The starting design was a 125-residue nanobody that sat against helices and adjoining loops of its target, phosphoenolpyruvate--glycerone phosphotransferase from Eubacteriales. Every structure and binding outcome described here was computed, not measured.

Target sequence: MAEALSKQYFINVIKDLIPWSEARKEYFTDLDSAIGDGDHGMNLSIGFREVGAHVDEWSAESVASFYKKVGKALLDKVGGSAGPLYGSFFMKFGVPIKQKGSDEGASFDEFVEMMDKAVAIIQKRGKSTIGEKTMNDTLMPAFDALKAAHDAGDDIKTAMGKAVEAGKAGLESTRDMIATKGRAMRLGERAIGHLDPGAASTAEMLEIFYKNMPDA

Starting nanobody: QVQLQESGGGLVQPGSSLRLSCAASGFTFSNYYMHWVRQAPGKGPEWVSIISAIFGQTNYATSVKGRFSISRDNPSKTLYLQMNSLRPEDSAVYYCARDPPGGPLVPRNFNFDYRGQGTQVTVSS

The predicted pose of the binder on its target:
Amino acid sequence: MAEALSKQYFINVIKDLIPWSEARKEYFTDLDSAIGDGDHGMNLSIGFREVGAHVDEWSAESVASFYKKVGKALLDKVGGSAGPLYGSFFMKFGVPIKQKGSDEGASFDEFVEMMDKAVAIIQKRGKSTIGEKTMNDTLMPAFDALKAAHDAGDDIKTAMGKAVEAGKAGLESTRDMIATKGRAMRLGERAIGHLDPGAASTAEMLEIFYKNMPDA
Amino acid sequence: QVQLQESGGGLVQPGSSLRLSCAASGFTFSNYYMHWVRQAPGKGPEWVSIISAIFGQTNYATSVKGRFSISRDNPSKTLYLQMNSLRPEDSAVYYCARDPPGGPLVPRNFNFDYRGQGTQVTVSS
């Protein structure tokens, strides 16, 4: 199948996530202060600093190996529930292209499979469903929109744009939800009116995947 | 030509079970969130349940949670609602409804683009 995304695309995504985690850490931490521990942005920045310390070395490996190392760093360094979830996302993301060589990227079909694996592990590890005020409320609608656009014959950047918009709609829906997971579940109806910090950081992460895609 | 055809309704006693089916055609079923919605005489529509497209994630209205179970079979393009411990207040016409990807995830904002003709469920002693 024809390559739609180069190896350099996958490197650029990680390289953009590193400064993004620093630039946005106060915003995500402020969201988290309203309904949680007040540390989501700080936790992500710690994990992505570890990634940044190794990114040049790790990016010489295959995309799958590189993303697995990114995921392990996040798992090891990020506190709270975000560490296992973000770590698992990145560790599973490369699984469909595990056998590709160190200079290879991915086809559009392969990218959909990569997102499928990454989103599926969040469902398993988070043990949440839609409507429960978690990062799943961004990821699930984003993946479903990506798949629908892929099946409709859209080019990859158009499809990922639709995924980003669906993720933003899911994020905004978290404002009206009562949390059933994590620390926020003790708030009950007091959680209404506040965005979920994990859903918010995830929506911005997906936008970085989108913005790095080549124009059609 | 999107088509949704509900079946499986009937007249039952309180405490009984029923299984509703919805046969879908004319669209890529596996790309859509599916819902059950019900409408009792003289009342507005009431959302009952949602199931996501690929991973089959579900949620329920509080009035039915623990008693009703939504499921789907994407290869056969069929949506199901298992209704247990039925009560008289569950009496309504039940519709399956399609939800395009990217819509809102909270019940008051759902915007269904198609629904079927419905199947009548009547729970009375």

Numbering runs sequentially along each chain, not by an antibody scheme. In the binder's second binding loop, CDR2, Phe55 lay on a largely hydrophobic target patch formed by Val119, Ala120, Met140 and Phe143, with Asp116 at its edge. Nearby, binder Gln57 hydrogen-bonded to target Asn136 and the Ile130 backbone. Tyr33 of CDR1 hydrogen-bonded to target Asp144. From CDR3, Leu105 rested against target Asp137, Gly170 and Met177, and Arg108 formed a salt bridge with target Asp176. Each variant was made from the best design so far, the incumbent, and compared with it.

The first variant combined A53R and F55S. Put simply, the pair was predicted to make the binder stick far less tightly. Ala53 had only grazed target Asp144, whereas Phe55 had covered the hydrophobic patch. A small, polar serine probably could not replace that ring, though no reliable pose emerged to confirm it.

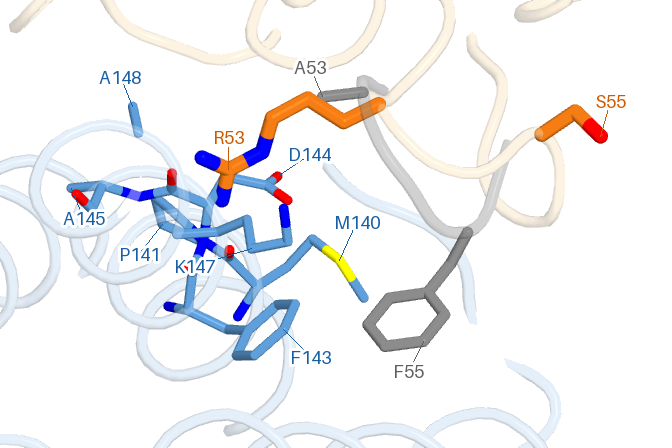
F55S and A53R overlaid on the incumbent's pose, with old side chains gray, new ones orange and target residues, including Met140, Phe143 and Asp144, blue. Only one of the repeated predictions is pictured each time, with dashes for its possible hydrogen bonds; some don't hold up in repeat predictions, and the text doesn't count them.

Against the target, the variant with N31D, F55Y and Q57E performed far worse than the incumbent in prediction. It could not be placed confidently. Two added carboxylates may have suited this acidic surface poorly, and glutamate lacks the hydrogen-bond donor of binder Gln57.

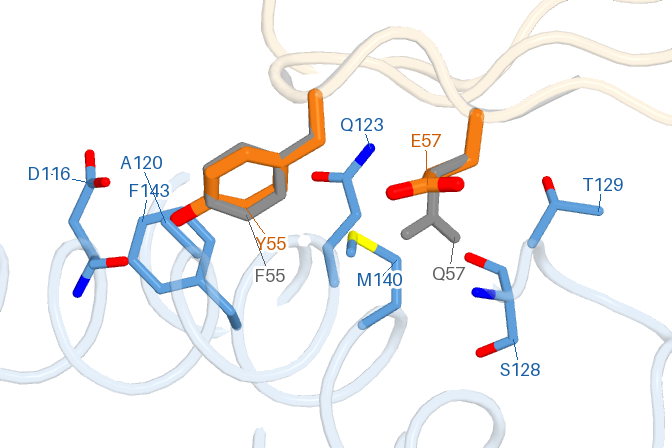
F55Y and Q57E overlaid on the incumbent's pose, near target Asp116, Gln123 and Met140.

The binder with F55Y, G103R and N109L was predicted to underperform the incumbent. Its Gly103 and Asn109 had made only glancing contacts, so the hydroxyl added to the well-packed Phe55 was one suspect. With the pose uncertain, the three effects could not be separated.

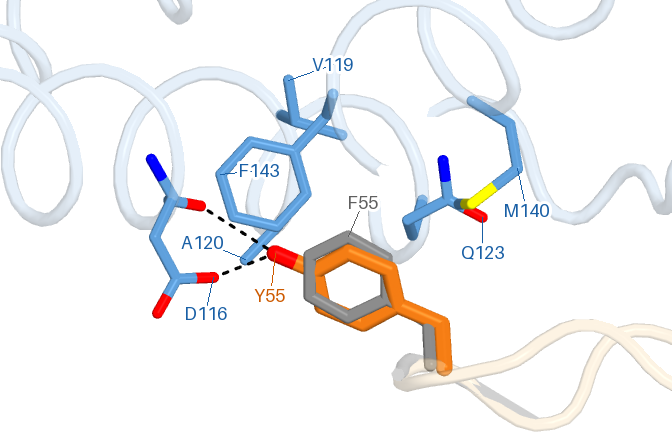
F55Y beside target Val119, Met140 and Phe143.

Next came Q57V, P101L and P104Q, and the predicted call was greatly reduced binding. No dependable pose formed. Valine could not make the side-chain hydrogen bonds of binder Gln57, and removing two prolines may have loosened CDR3.

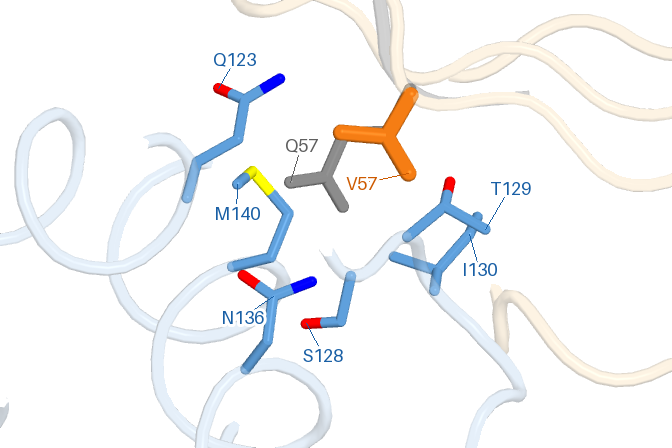
Q57V overlaid on the incumbent's pose, near target Gln123, Ile130 and Asn136.

Together, F55N, G102V and L105Q made the modelled binder hold on much less tightly. Its position was unresolved, but two hydrophobic contact residues, Phe55 and Leu105, had become polar amides, plausibly weakening both loops' packing at once.

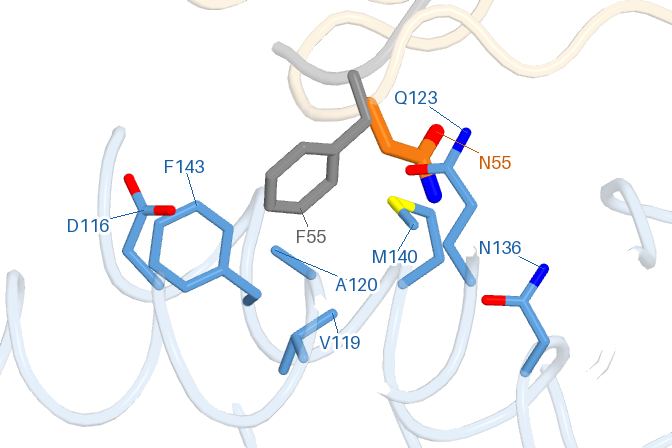
F55N overlaid on the incumbent's pose, near target Val119, Met140 and Phe143.

The F55Y and G103P variant was computed to perform far worse than the incumbent. It had no convincing pose. Proline may have restricted a backbone that glycine had left free. All three variants with Tyr55 had now lost, although none tested it alone.

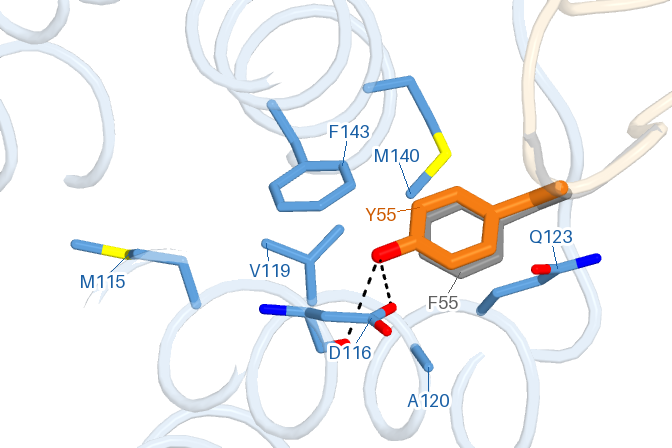
F55Y among target Asp116, Val119, Ala120 and Phe143.

With Y33V, F55L and Q57Y, the binder fell short of the incumbent in prediction. These substitutions removed the groups that had hydrogen-bonded to target Asp144 and Asn136 and put a smaller residue at position 55. Any of these could have mattered, and the new contacts were uncertain.

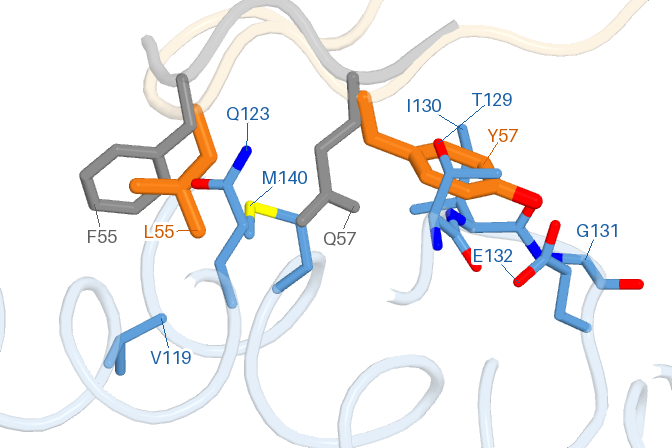
Q57Y and F55L overlaid on the incumbent's pose, near target Val119, Ile130 and Met140.

For S52V with P104D, the prediction was a large loss of binding. Binder Ser52 had merely brushed target Met140 and Asp144, and binder Pro104 had brushed target Ser173. Such light contacts did not explain the loss, and the variant gave no trustworthy pose.

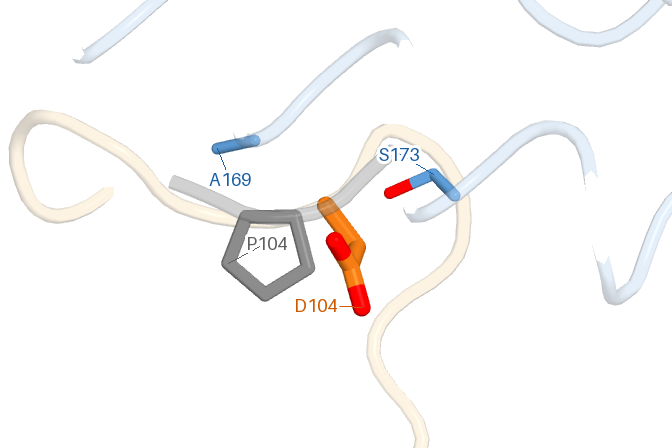
P104D overlaid on the incumbent's pose, near target Ala169 and Ser173.

Put simply, Q57Y with R108K was predicted to make the binder stick more tightly. Tyr57 traded glutamine's hydrogen bonds for packing against target Ile130 and Met140, both natural partners for an aromatic ring. Lys108 gave up the salt bridge but still touched target Asp176 and hydrogen-bonded to its backbone.

The pose also shifted. CDR1 lost its hold on target Asp144 and Ala148, while the binder's Ser52 side chain and Ala53 and Ile54 backbones gained hydrogen bonds to that aspartate. Binder Phe55 now lay against target Phe143, Asp144 and Lys147. This rearrangement may explain the gain, though neither substitution could be credited alone. The variant replaced the starting design as incumbent.

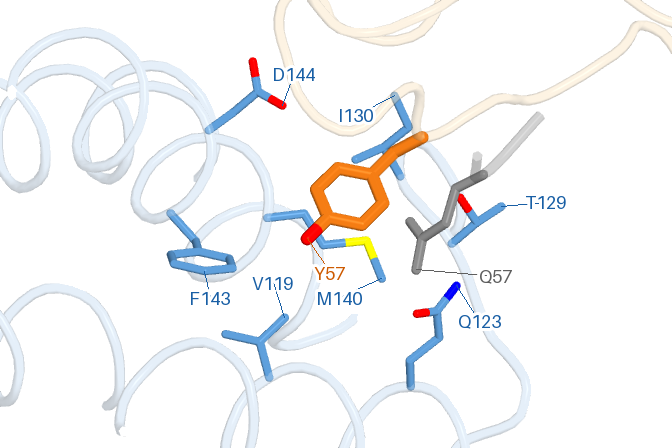
Q57Y beside target Ile130, Met140 and Phe143.

Against the target, the Y33R, S52F and T58V variant was expected to perform far worse than the incumbent. No clear pose was found. Phenylalanine could not keep the hydrogen bond from binder Ser52 to target Asp144, and its bulk may have disrupted the neighbouring backbone bonds.

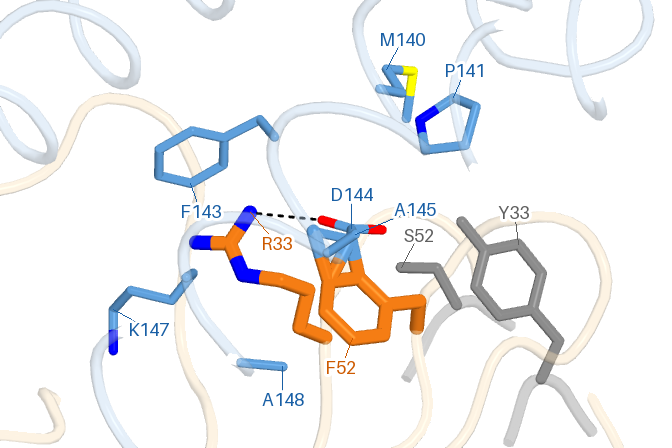
S52F and Y33R near target Met140, Pro141 and Asp144.

The binder with F55K and L105Q trailed the incumbent by a wide predicted margin. Its placement was uncertain. It had lost both the ring that met target Phe143 and the leucine that met target Ile130, Pro141 and Met177, so poorer hydrophobic packing was a likely cause.

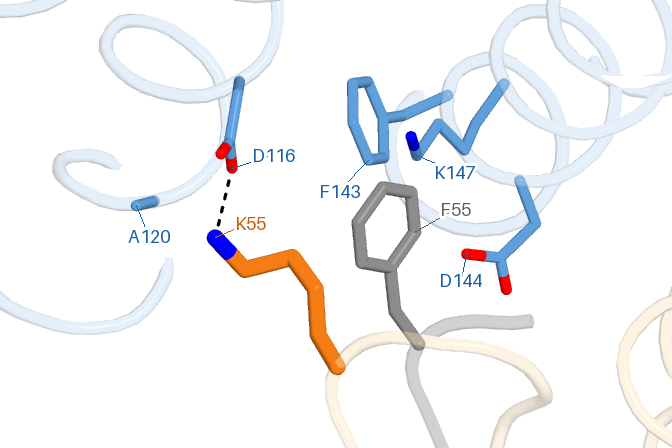
F55K near target Asp116, Phe143 and Lys147.

Next came I54V, F55R and P101V, and the predicted call was enhanced binding. Arg55 kept the packing on target Phe143 and the backbone hydrogen bond to Asp144, and added a salt bridge to target Asp116. Arginine can pack along its stem while pairing its charged tip, which may be why it suited this site. Binder Val54 preserved most of isoleucine's contacts, Val101 made no steady contact, and Tyr57 gained packing on target Phe143. All three substitutions were carried forward, their separate contributions unknown.

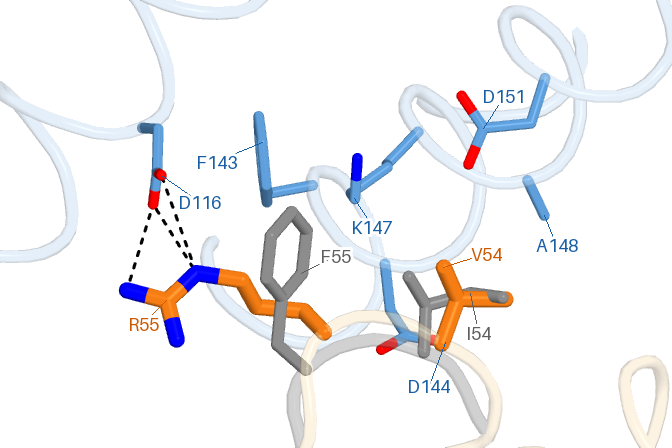
F55R and I54V near target Asp116, Phe143, Asp144 and Lys147.

Together, R55W, Y57Q and V101G made the modelled binder stick far less tightly. The pose moved back toward the starting arrangement: Trp55 covered the hydrophobic patch, Gln57 made several hydrogen bonds, and CDR1 regained its contacts, while position 101 stayed unengaged. Gone were the salt bridge to target Asp116 and the bonds from binder Ser52 and Ala53 to target Asp144. Those interactions seemed to be worth more than their replacements.

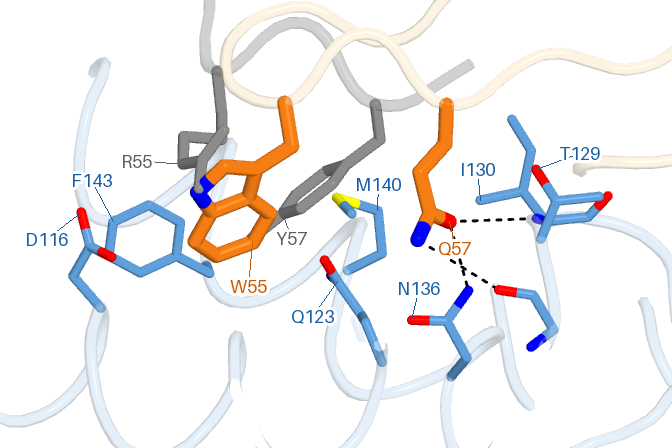
Y57Q and R55W near target Asp116, Gln123, Asn136 and Met140.

The D99G, G103R and N111D variant was computed to perform better than the incumbent. None of these positions had been in steady contact, but Arg103 now formed a salt bridge with target Asp176, and binder Leu105 picked up packing on target Ile130 and Asp137. The bridge was the most visible explanation, though Gly99 and Asp111 might have reshaped the loop without engaging the target. G103R had also appeared in an earlier losing variant, so a combination's result need not describe each member. All three substitutions were kept.

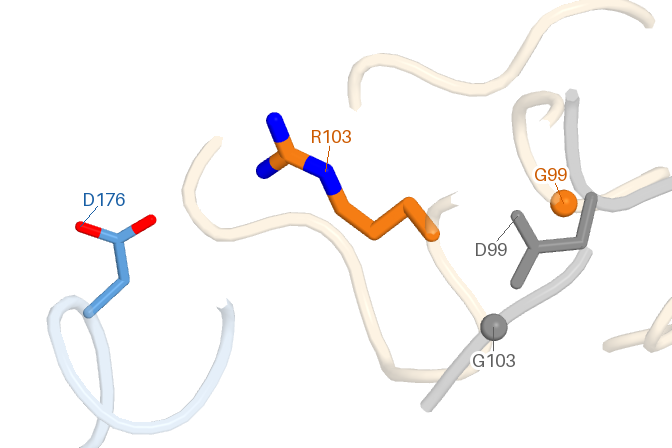
G103R and D99G with target Asp176.

The binder with V54R and F112K was predicted to fall far behind the incumbent. No reliable pose emerged. Val54 had nestled against target Lys147 and Ala148, where a long, positive side chain might have been crowded or repelled. Binder Phe112 had no steady target contact, but may have supported CDR3.

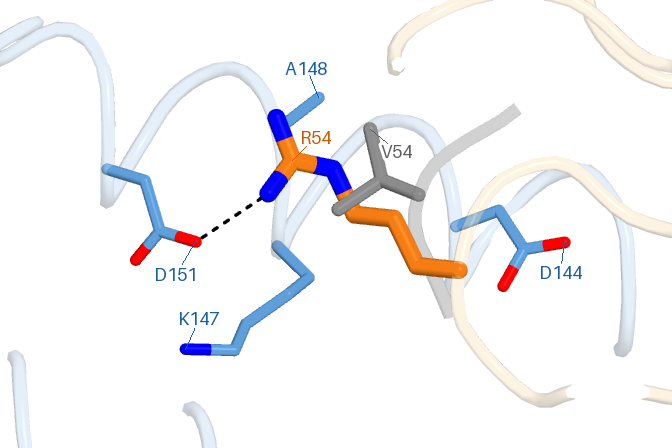
V54R near target Asp144, Lys147 and Ala148.

For S52H with V54E, the predicted call was sharply reduced binding. The new contacts could not be established. Histidine may have been too large to take serine's place at target Asp144, and glutamate would have brought a like charge near that aspartate.

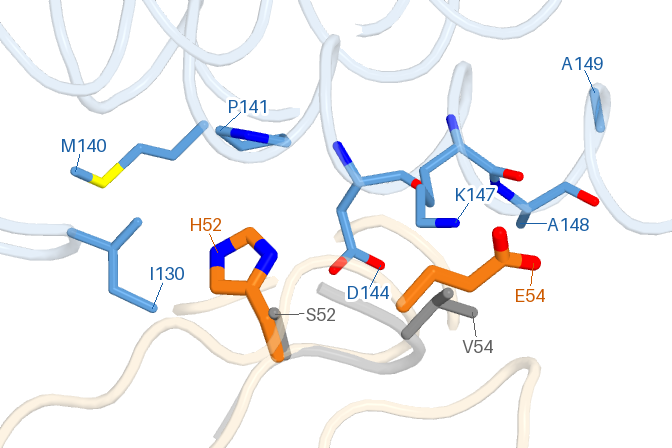
V54E and S52H overlaid on the incumbent's pose, near target Asp144, Lys147 and Ala148.

The best design overall carried I54V, F55R, Q57Y, D99G, P101V, G103R, R108K and N111D. It had a confidently modelled interface and was predicted to bind far better than the start.

Final nanobody: QVQLQESGGGLVQPGSSLRLSCAASGFTFSNYYMHWVRQAPGKGPEWVSIISAVRGYTNYATSVKGRFSISRDNPSKTLYLQMNSLRPEDSAVYYCARGPVGRPLVPKNFDFDYRGQGTQVTVSS

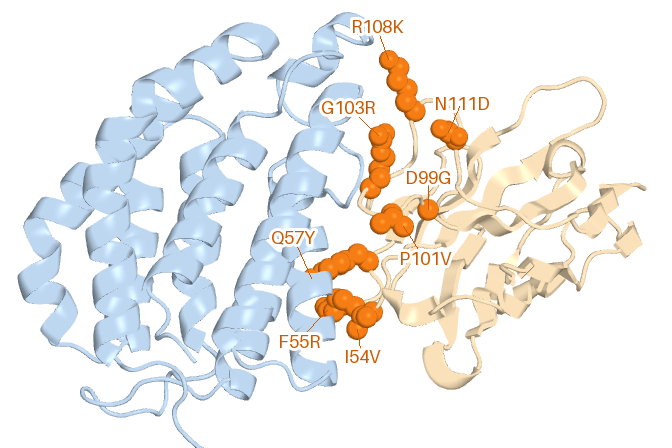
The final complex, with the target pale blue, the binder pale orange and side chains that differ from the start as orange spheres.

The predictions favored a binder whose CDR2 cradled target Asp144, using a small hydrogen-bonding serine at 52 and the backbone of positions 53 to 55. They favored a compact hydrophobic residue at binder position 54, and tyrosine at 57 over target Val119, Ile130, Met140 and Phe143. Arginines at binder positions 55 and 103 paired with target Asp116 and Asp176. Binder Leu105 packed against target Ile130 and Met177, while binder Thr58 and Asn59 hydrogen-bonded to the target loop from Thr129 to Glu132.

The predictions disfavored variants with a bulkier residue at binder position 52, a charge at 54 or glutamine at 105, as well as those with any tested residue other than phenylalanine or arginine at 55. Because substitutions always came in groups, each of these preferences remained an inference.